# Redesigning a minibinder for a pyridoxamine 5'-phosphate oxidase family protein

The target is a bacterial pyridoxamine 5'-phosphate oxidase family protein.

Target sequence: MSDTTLSRAGLLTFLREHRYGALGTRADDGSPQVALMGLAVTDDFEFVFDTLATTRKVANLRRDARCALTFGSTGGADHRTLQVEGLADELHGAELERLKQSYFAAFPQGRERASWPGLTYWRVRPHWARFSDFGATPPLVLTHDATALANLR

Starting binder: GKSIKDLGGEDKEELREEYEKIMEVIREQIKILFKLMKRLIRRYERFMNSGPSPEKRKIAKAIYDEQMEILEDAIQYYMIRLDQIAALM

Every structure and effect described here comes from computational prediction rather than measurement.

## M37Q + Q76R

Does M37Q + Q76R cost us any binding? No, predicted binding holds about level. In a shifted pose, Q37 on the binder's first helix hydrogen-bonds to target R113 and touches W116, while R76 on the second keeps a hydrogen bond to target L36's backbone. Losses, including binder R27's salt bridge to target E112, may offset the gains. The starting design remains the template, our best so far.

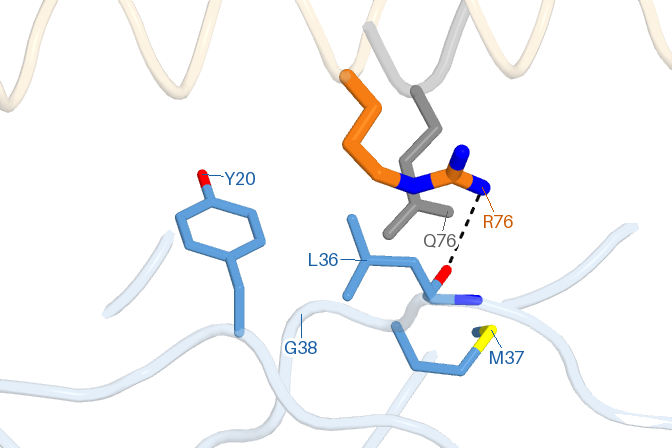
Q76R near target Y20, L36, M37 and G38, with the old side chain gray, the new one orange and target residues blue. Here and below, any dashes link polar atoms that lie close in one sampled model; some don't hold up in repeat predictions, and the text doesn't count them.

## I30V

Does binding rise after I30V? Yes, it is predicted to rise. The shorter side chain gives up steady contact with target W116, but the pose shifts: binder M37 and K38 reach that tryptophan, and binder M68 meets target L52. Removing one carbon may let the helices settle more favorably. This becomes the template.

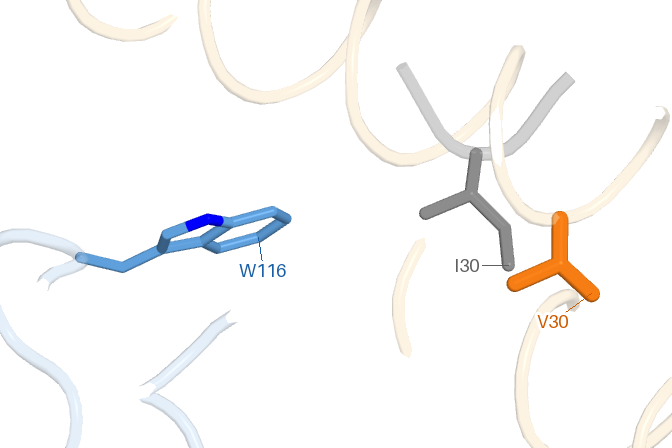
I30V beside target W116.

## M37L

Is this binder improved by M37L? It appears not; predicted binding is much worse. Binder M37 rests against target W116, whereas the leucine variant has no reliable docking position. Both residues are hydrophobic, so leucine's branched shape may be the difficulty.

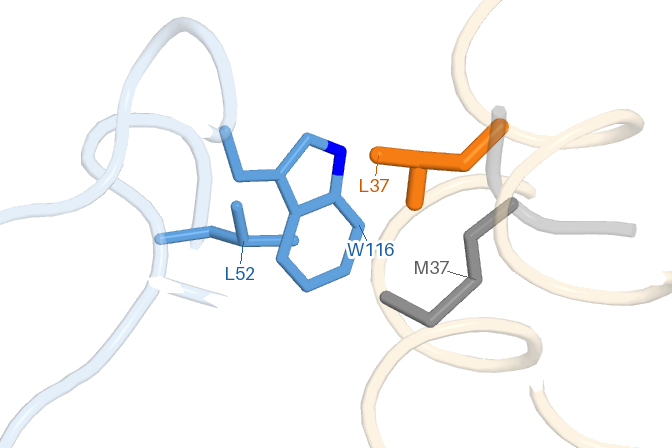
M37L with target L52 and W116.

## M37L + D83Q

Good or bad for binding: M37L + D83Q? Very bad, by prediction, and the placement is uncertain. The template's D83 touches target Y20 and forms a salt bridge with R19, which neutral glutamine cannot do. Since M37L alone is already so damaging, we learn little about D83Q.

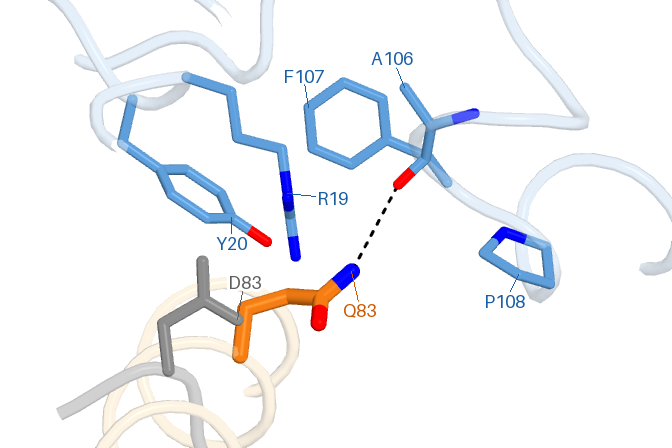
D83Q among target R19, Y20, A106, F107 and P108.

## R27Q + F34P + K38A + Q76M

Do we lose binding with R27Q + F34P + K38A + Q76M? No, it is expected to hold, and the template stays. Binder P34 keeps target W116 but loses R113, and A38 only grazes W116. M76 trades a backbone hydrogen bond for packing against target Y20, L36, M37 and G38, which may compensate.

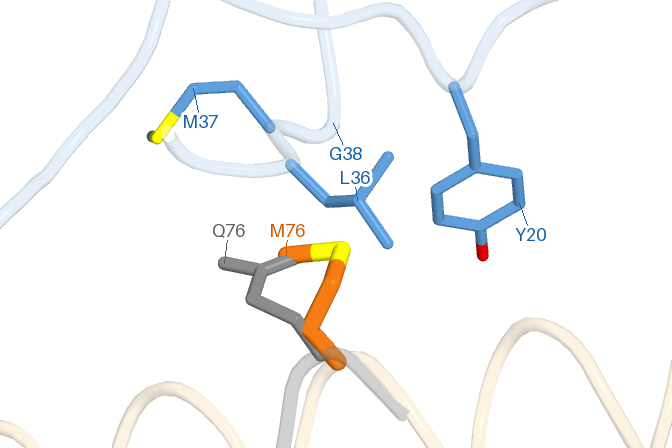
Q76M with target Y20, L36, M37 and G38.

## E72K

Can you tell whether binding rises after E72K? Predicted binding falls sharply, leaving no dependable pose. Binder E72 hydrogen-bonds to target T51 and the L52 backbone, and forms a salt bridge with K57. Lysine cannot accept those hydrogen bonds and probably repels K57.

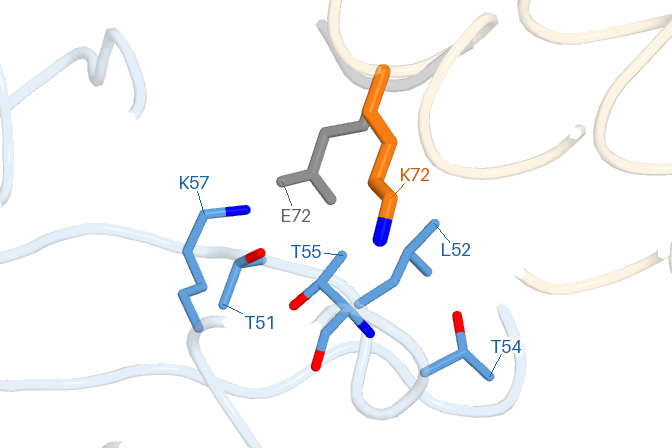
E72K near target T51, L52, T54, T55 and K57, with the variant laid onto the template's pose.

## E72N

Does E72N improve the binder? It appears so in the prediction. Binder N72 leaves glutamate's partners for a target loop, hydrogen-bonding to T54's side chain and backbone and packing against T55. A short amide that both donates and accepts hydrogen bonds seems to suit this loop. As the pose shifts, binder M23 and R27 reach target Q109, while M37 and K38 leave W116. We carry this variant forward.

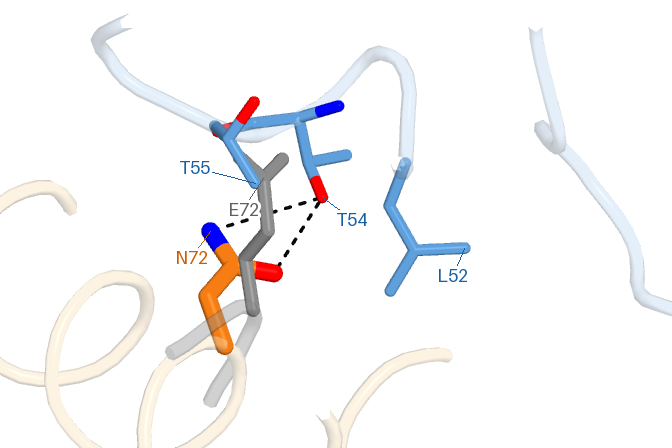
E72N by target L52, T54 and T55, with the old binder laid onto the new pose.

## Q76W

Is Q76W good or bad for binding? Predicted to be very bad. Binder Q76 hydrogen-bonds to target L36's backbone, whereas tryptophan merely brushes that strand. Binder I80 also loses L36, and M23 and R27 lose target Q109. The rigid ring probably fits poorly where flexible arginine and methionine were tolerated.

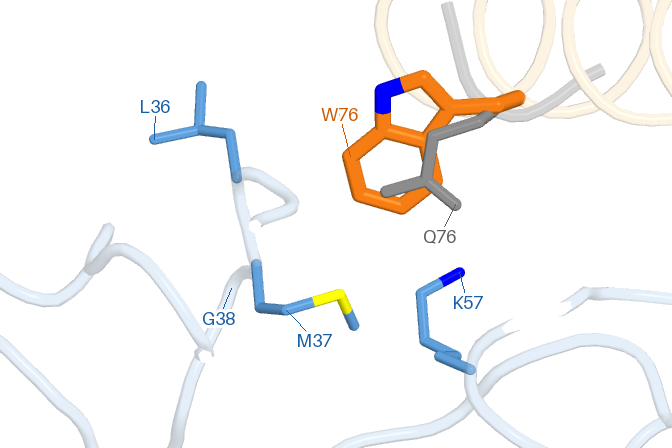
Q76W with target L36, M37, G38 and K57.

## F34L + L82S

Is there a binding cost to F34L + L82S? No, we see a predicted gain, and a new template. Binder L34 keeps target W116 but gives up L52 and P117, while binder M37 picks up L52. Position 82 hardly reaches the target before or after. The contacts do not clearly explain the gain, and neither replacement can take sole credit.

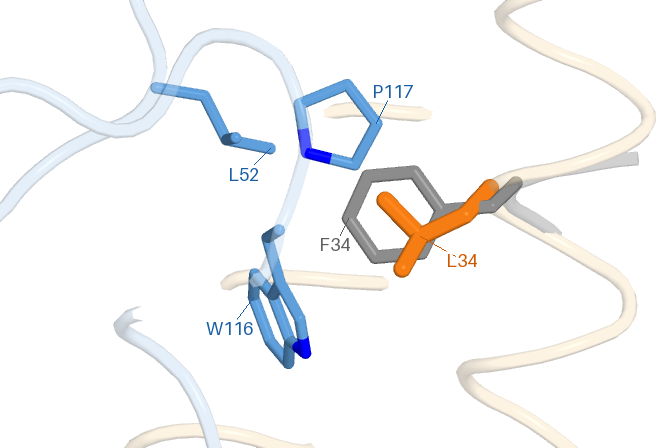
F34L beside target L52, W116 and P117.

## R27T + L34W + Q76V + S82H

Does binding go up with R27T + L34W + Q76V + S82H? No, the computed drop is large, and the binder docks differently. Its W34 spreads across target Q109, R113 and W116, but T27 loses the salt bridge to target E112, and V76 loses the hydrogen bond to L36. The added packing seems unable to replace those polar links.

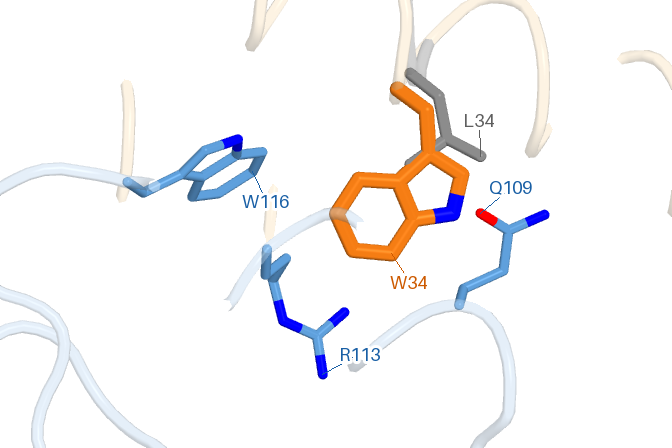
L34W with target Q109, R113 and W116, the old binder laid onto the new pose.

## L34A + N72H + M79F + I80T

Is the design improved by L34A + N72H + M79F + I80T? It appears not; predicted binding worsens greatly, with no trustworthy pose. All of these binder positions engage the target in the template: L34 at W116, N72 at T54 and T55, M79 at R113 and W116, and I80 at Y20 and L36. Any replacement could be responsible.

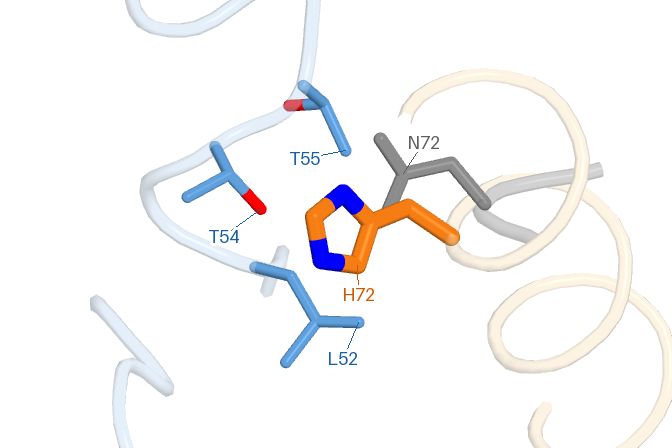
N72H near target L52, T54 and T55.

## I41V + E69D + N72F + S82T

Good or bad: I41V + E69D + N72F + S82T? Very bad for predicted binding, and the docking is unresolved. Phenylalanine cannot reproduce binder N72's side-chain hydrogen bonding to target T54, making it a plausible cause. Shortening binder E69 may also disturb its salt bridge to target R56.

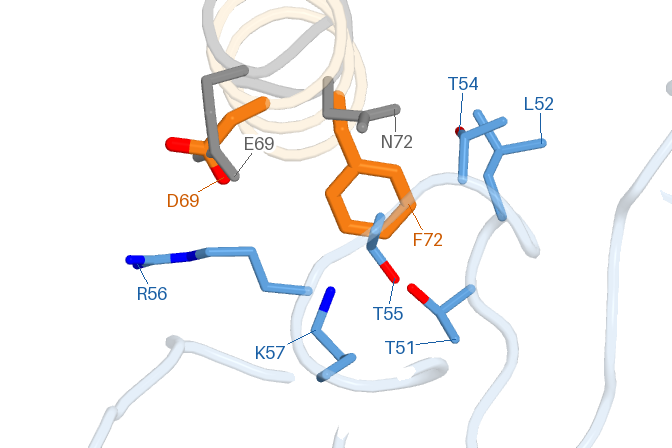
N72F and E69D near target T51, L52, T54, T55, R56 and K57, with the variant laid onto the template's pose.

## V30L + L34F + E69D + A86M

Does V30L + L34F + E69D + A86M cost anything? No, modelled binding is about the same, so the template stays. The larger side chains mostly keep their target partners: W116 for binder 30 and 34, and Q109 for 86. Binder F34 takes over target L52 from M37. D69 still touches target R56 without the salt bridge, suggesting that bridge is dispensable.

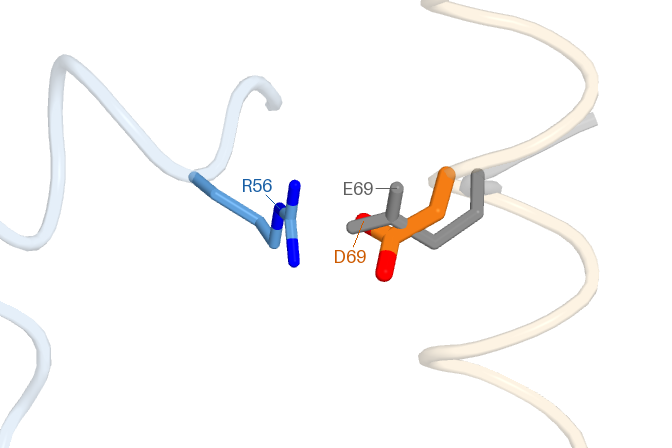
E69D beside target R56.

## L34R + Q76E + S82Q + D83G

Will binding rise after L34R + Q76E + S82Q + D83G? No, it is predicted to fall. Binder E76 leaves target L36 for T51, L52 and K57, and Q82 hydrogen-bonds to target E112. However, G83 loses the packing on target F107 and the salt bridge to R113, and R34 puts a charge against W116. New polar contacts evidently do not guarantee a gain.

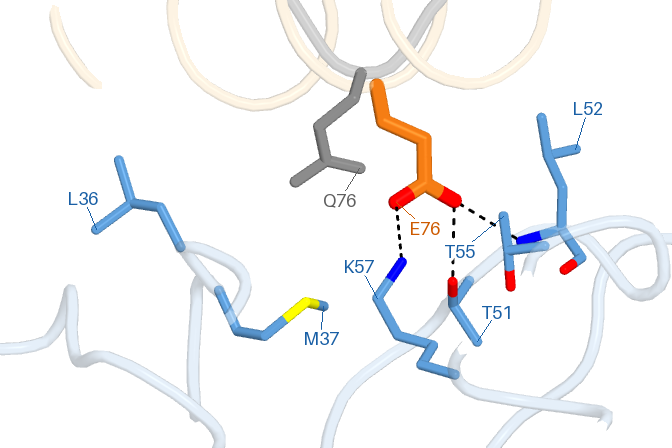
Q76E among target L36, M37, T51, L52, T55 and K57.

## K2I + M23L + M37H + E69D

Is the binder better for K2I + M23L + M37H + E69D? It appears so, as predicted binding improves. Binder H37 keeps methionine's contact with target L52 and adds packing and a hydrogen bond to T54. Binder S82 gains a hydrogen bond to target Q109 as L23 loosens there; D69 stays against R56, and I2 has no lasting contact. Histidine's flat, polar ring is a plausible contributor, though untested alone. This is the new template.

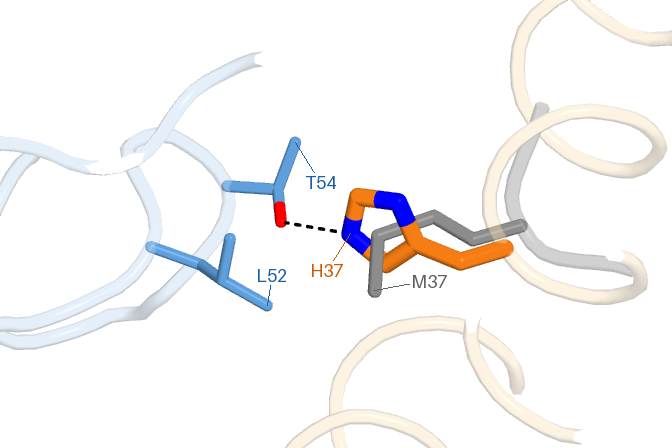
M37H with target L52 and T54.

## L34F + R42K + Q67R + N72D

Good or bad for binding: L34F + R42K + Q67R + N72D? Bad, according to the prediction. Binder D72 keeps a hydrogen bond to target T54 but loses the one to its backbone, perhaps because aspartate lacks asparagine's donor group. Binder F34 gains target L52 and P117 while H37 loses L52. Binder positions 42 and 67 make no steady contact.

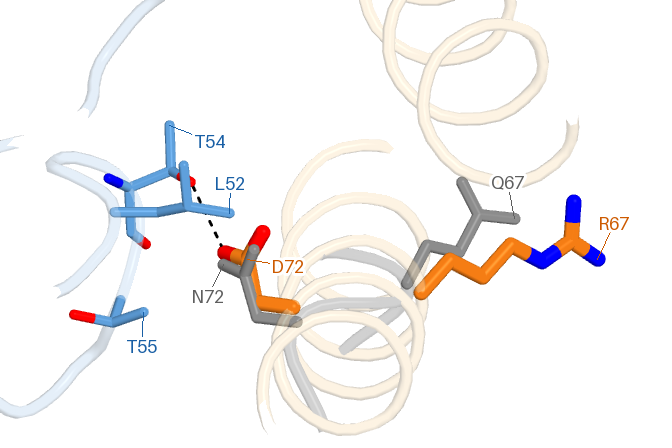
N72D and Q67R, with target L52, T54 and T55.

## L23I + L34E + N72L + D83E

Do we pay in binding for L23I + L34E + N72L + D83E? Yes, the predicted loss is large, and no pose is convincing. Binder L72 cannot hydrogen-bond through its side chain, E34 replaces target W116's hydrophobic partner with a charge, and E83 lengthens the acid that paired with target R113. Their effects cannot be separated.

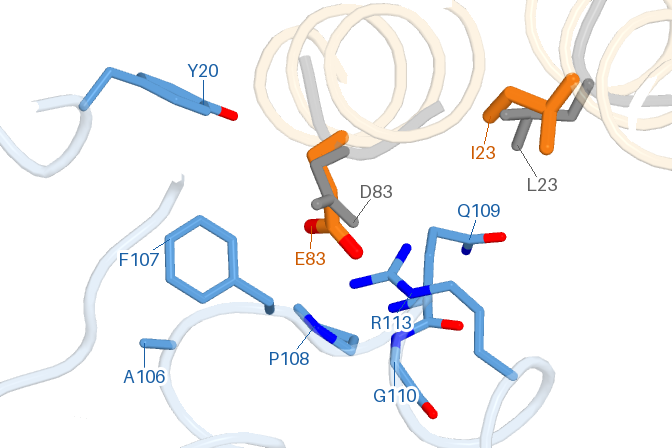
D83E and L23I near target Y20, A106, F107, P108, Q109, G110 and R113, with the variant laid onto the template's pose.

## What this target wants from a binder

The best design carries K2I + M23L + I30V + F34L + M37H + E69D + E72N + L82S. It has a confidently modelled interface and is predicted to bind far better than the start.

Final binder: GISIKDLGGEDKEELREEYEKILEVIREQVKILLKLHKRLIRRYERFMNSGPSPEKRKIAKAIYDEQMDILNDAIQYYMIRSDQIAALM

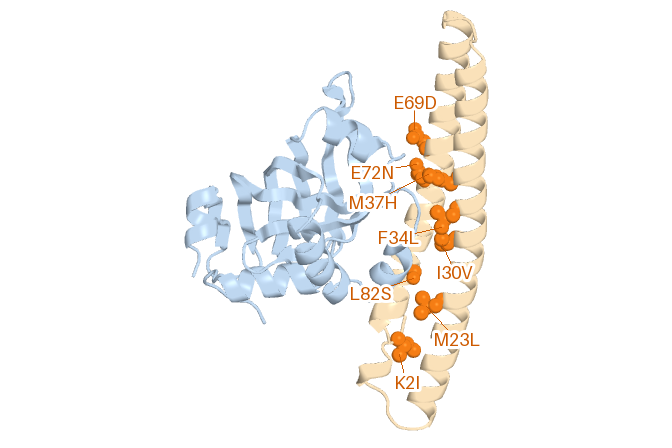
The final complex, with the target pale blue, the binder pale orange and side chains that differ from the start as orange spheres.

The predictions favor modest hydrophobic side chains around target W116, supplied by binder V30, L34, I75 and M79, with binder I80 covering target Y20 and L36. At the target's T54 loop they favor hydrogen bonding, most clearly from binder N72 and plausibly from H37. Binder position 76 suits a flexible side chain, such as glutamine bonding to target L36's backbone. The best design also pairs binder R27 with target E112, D83 with R113, and S82 with Q109, although none is tested in isolation.

The predictions argue most directly against leucine at binder position 37, lysine at 72 and tryptophan at 76. Charges at 34, rings or leucine at 72, and replacements of D83 also fare poorly, but appear only in combinations.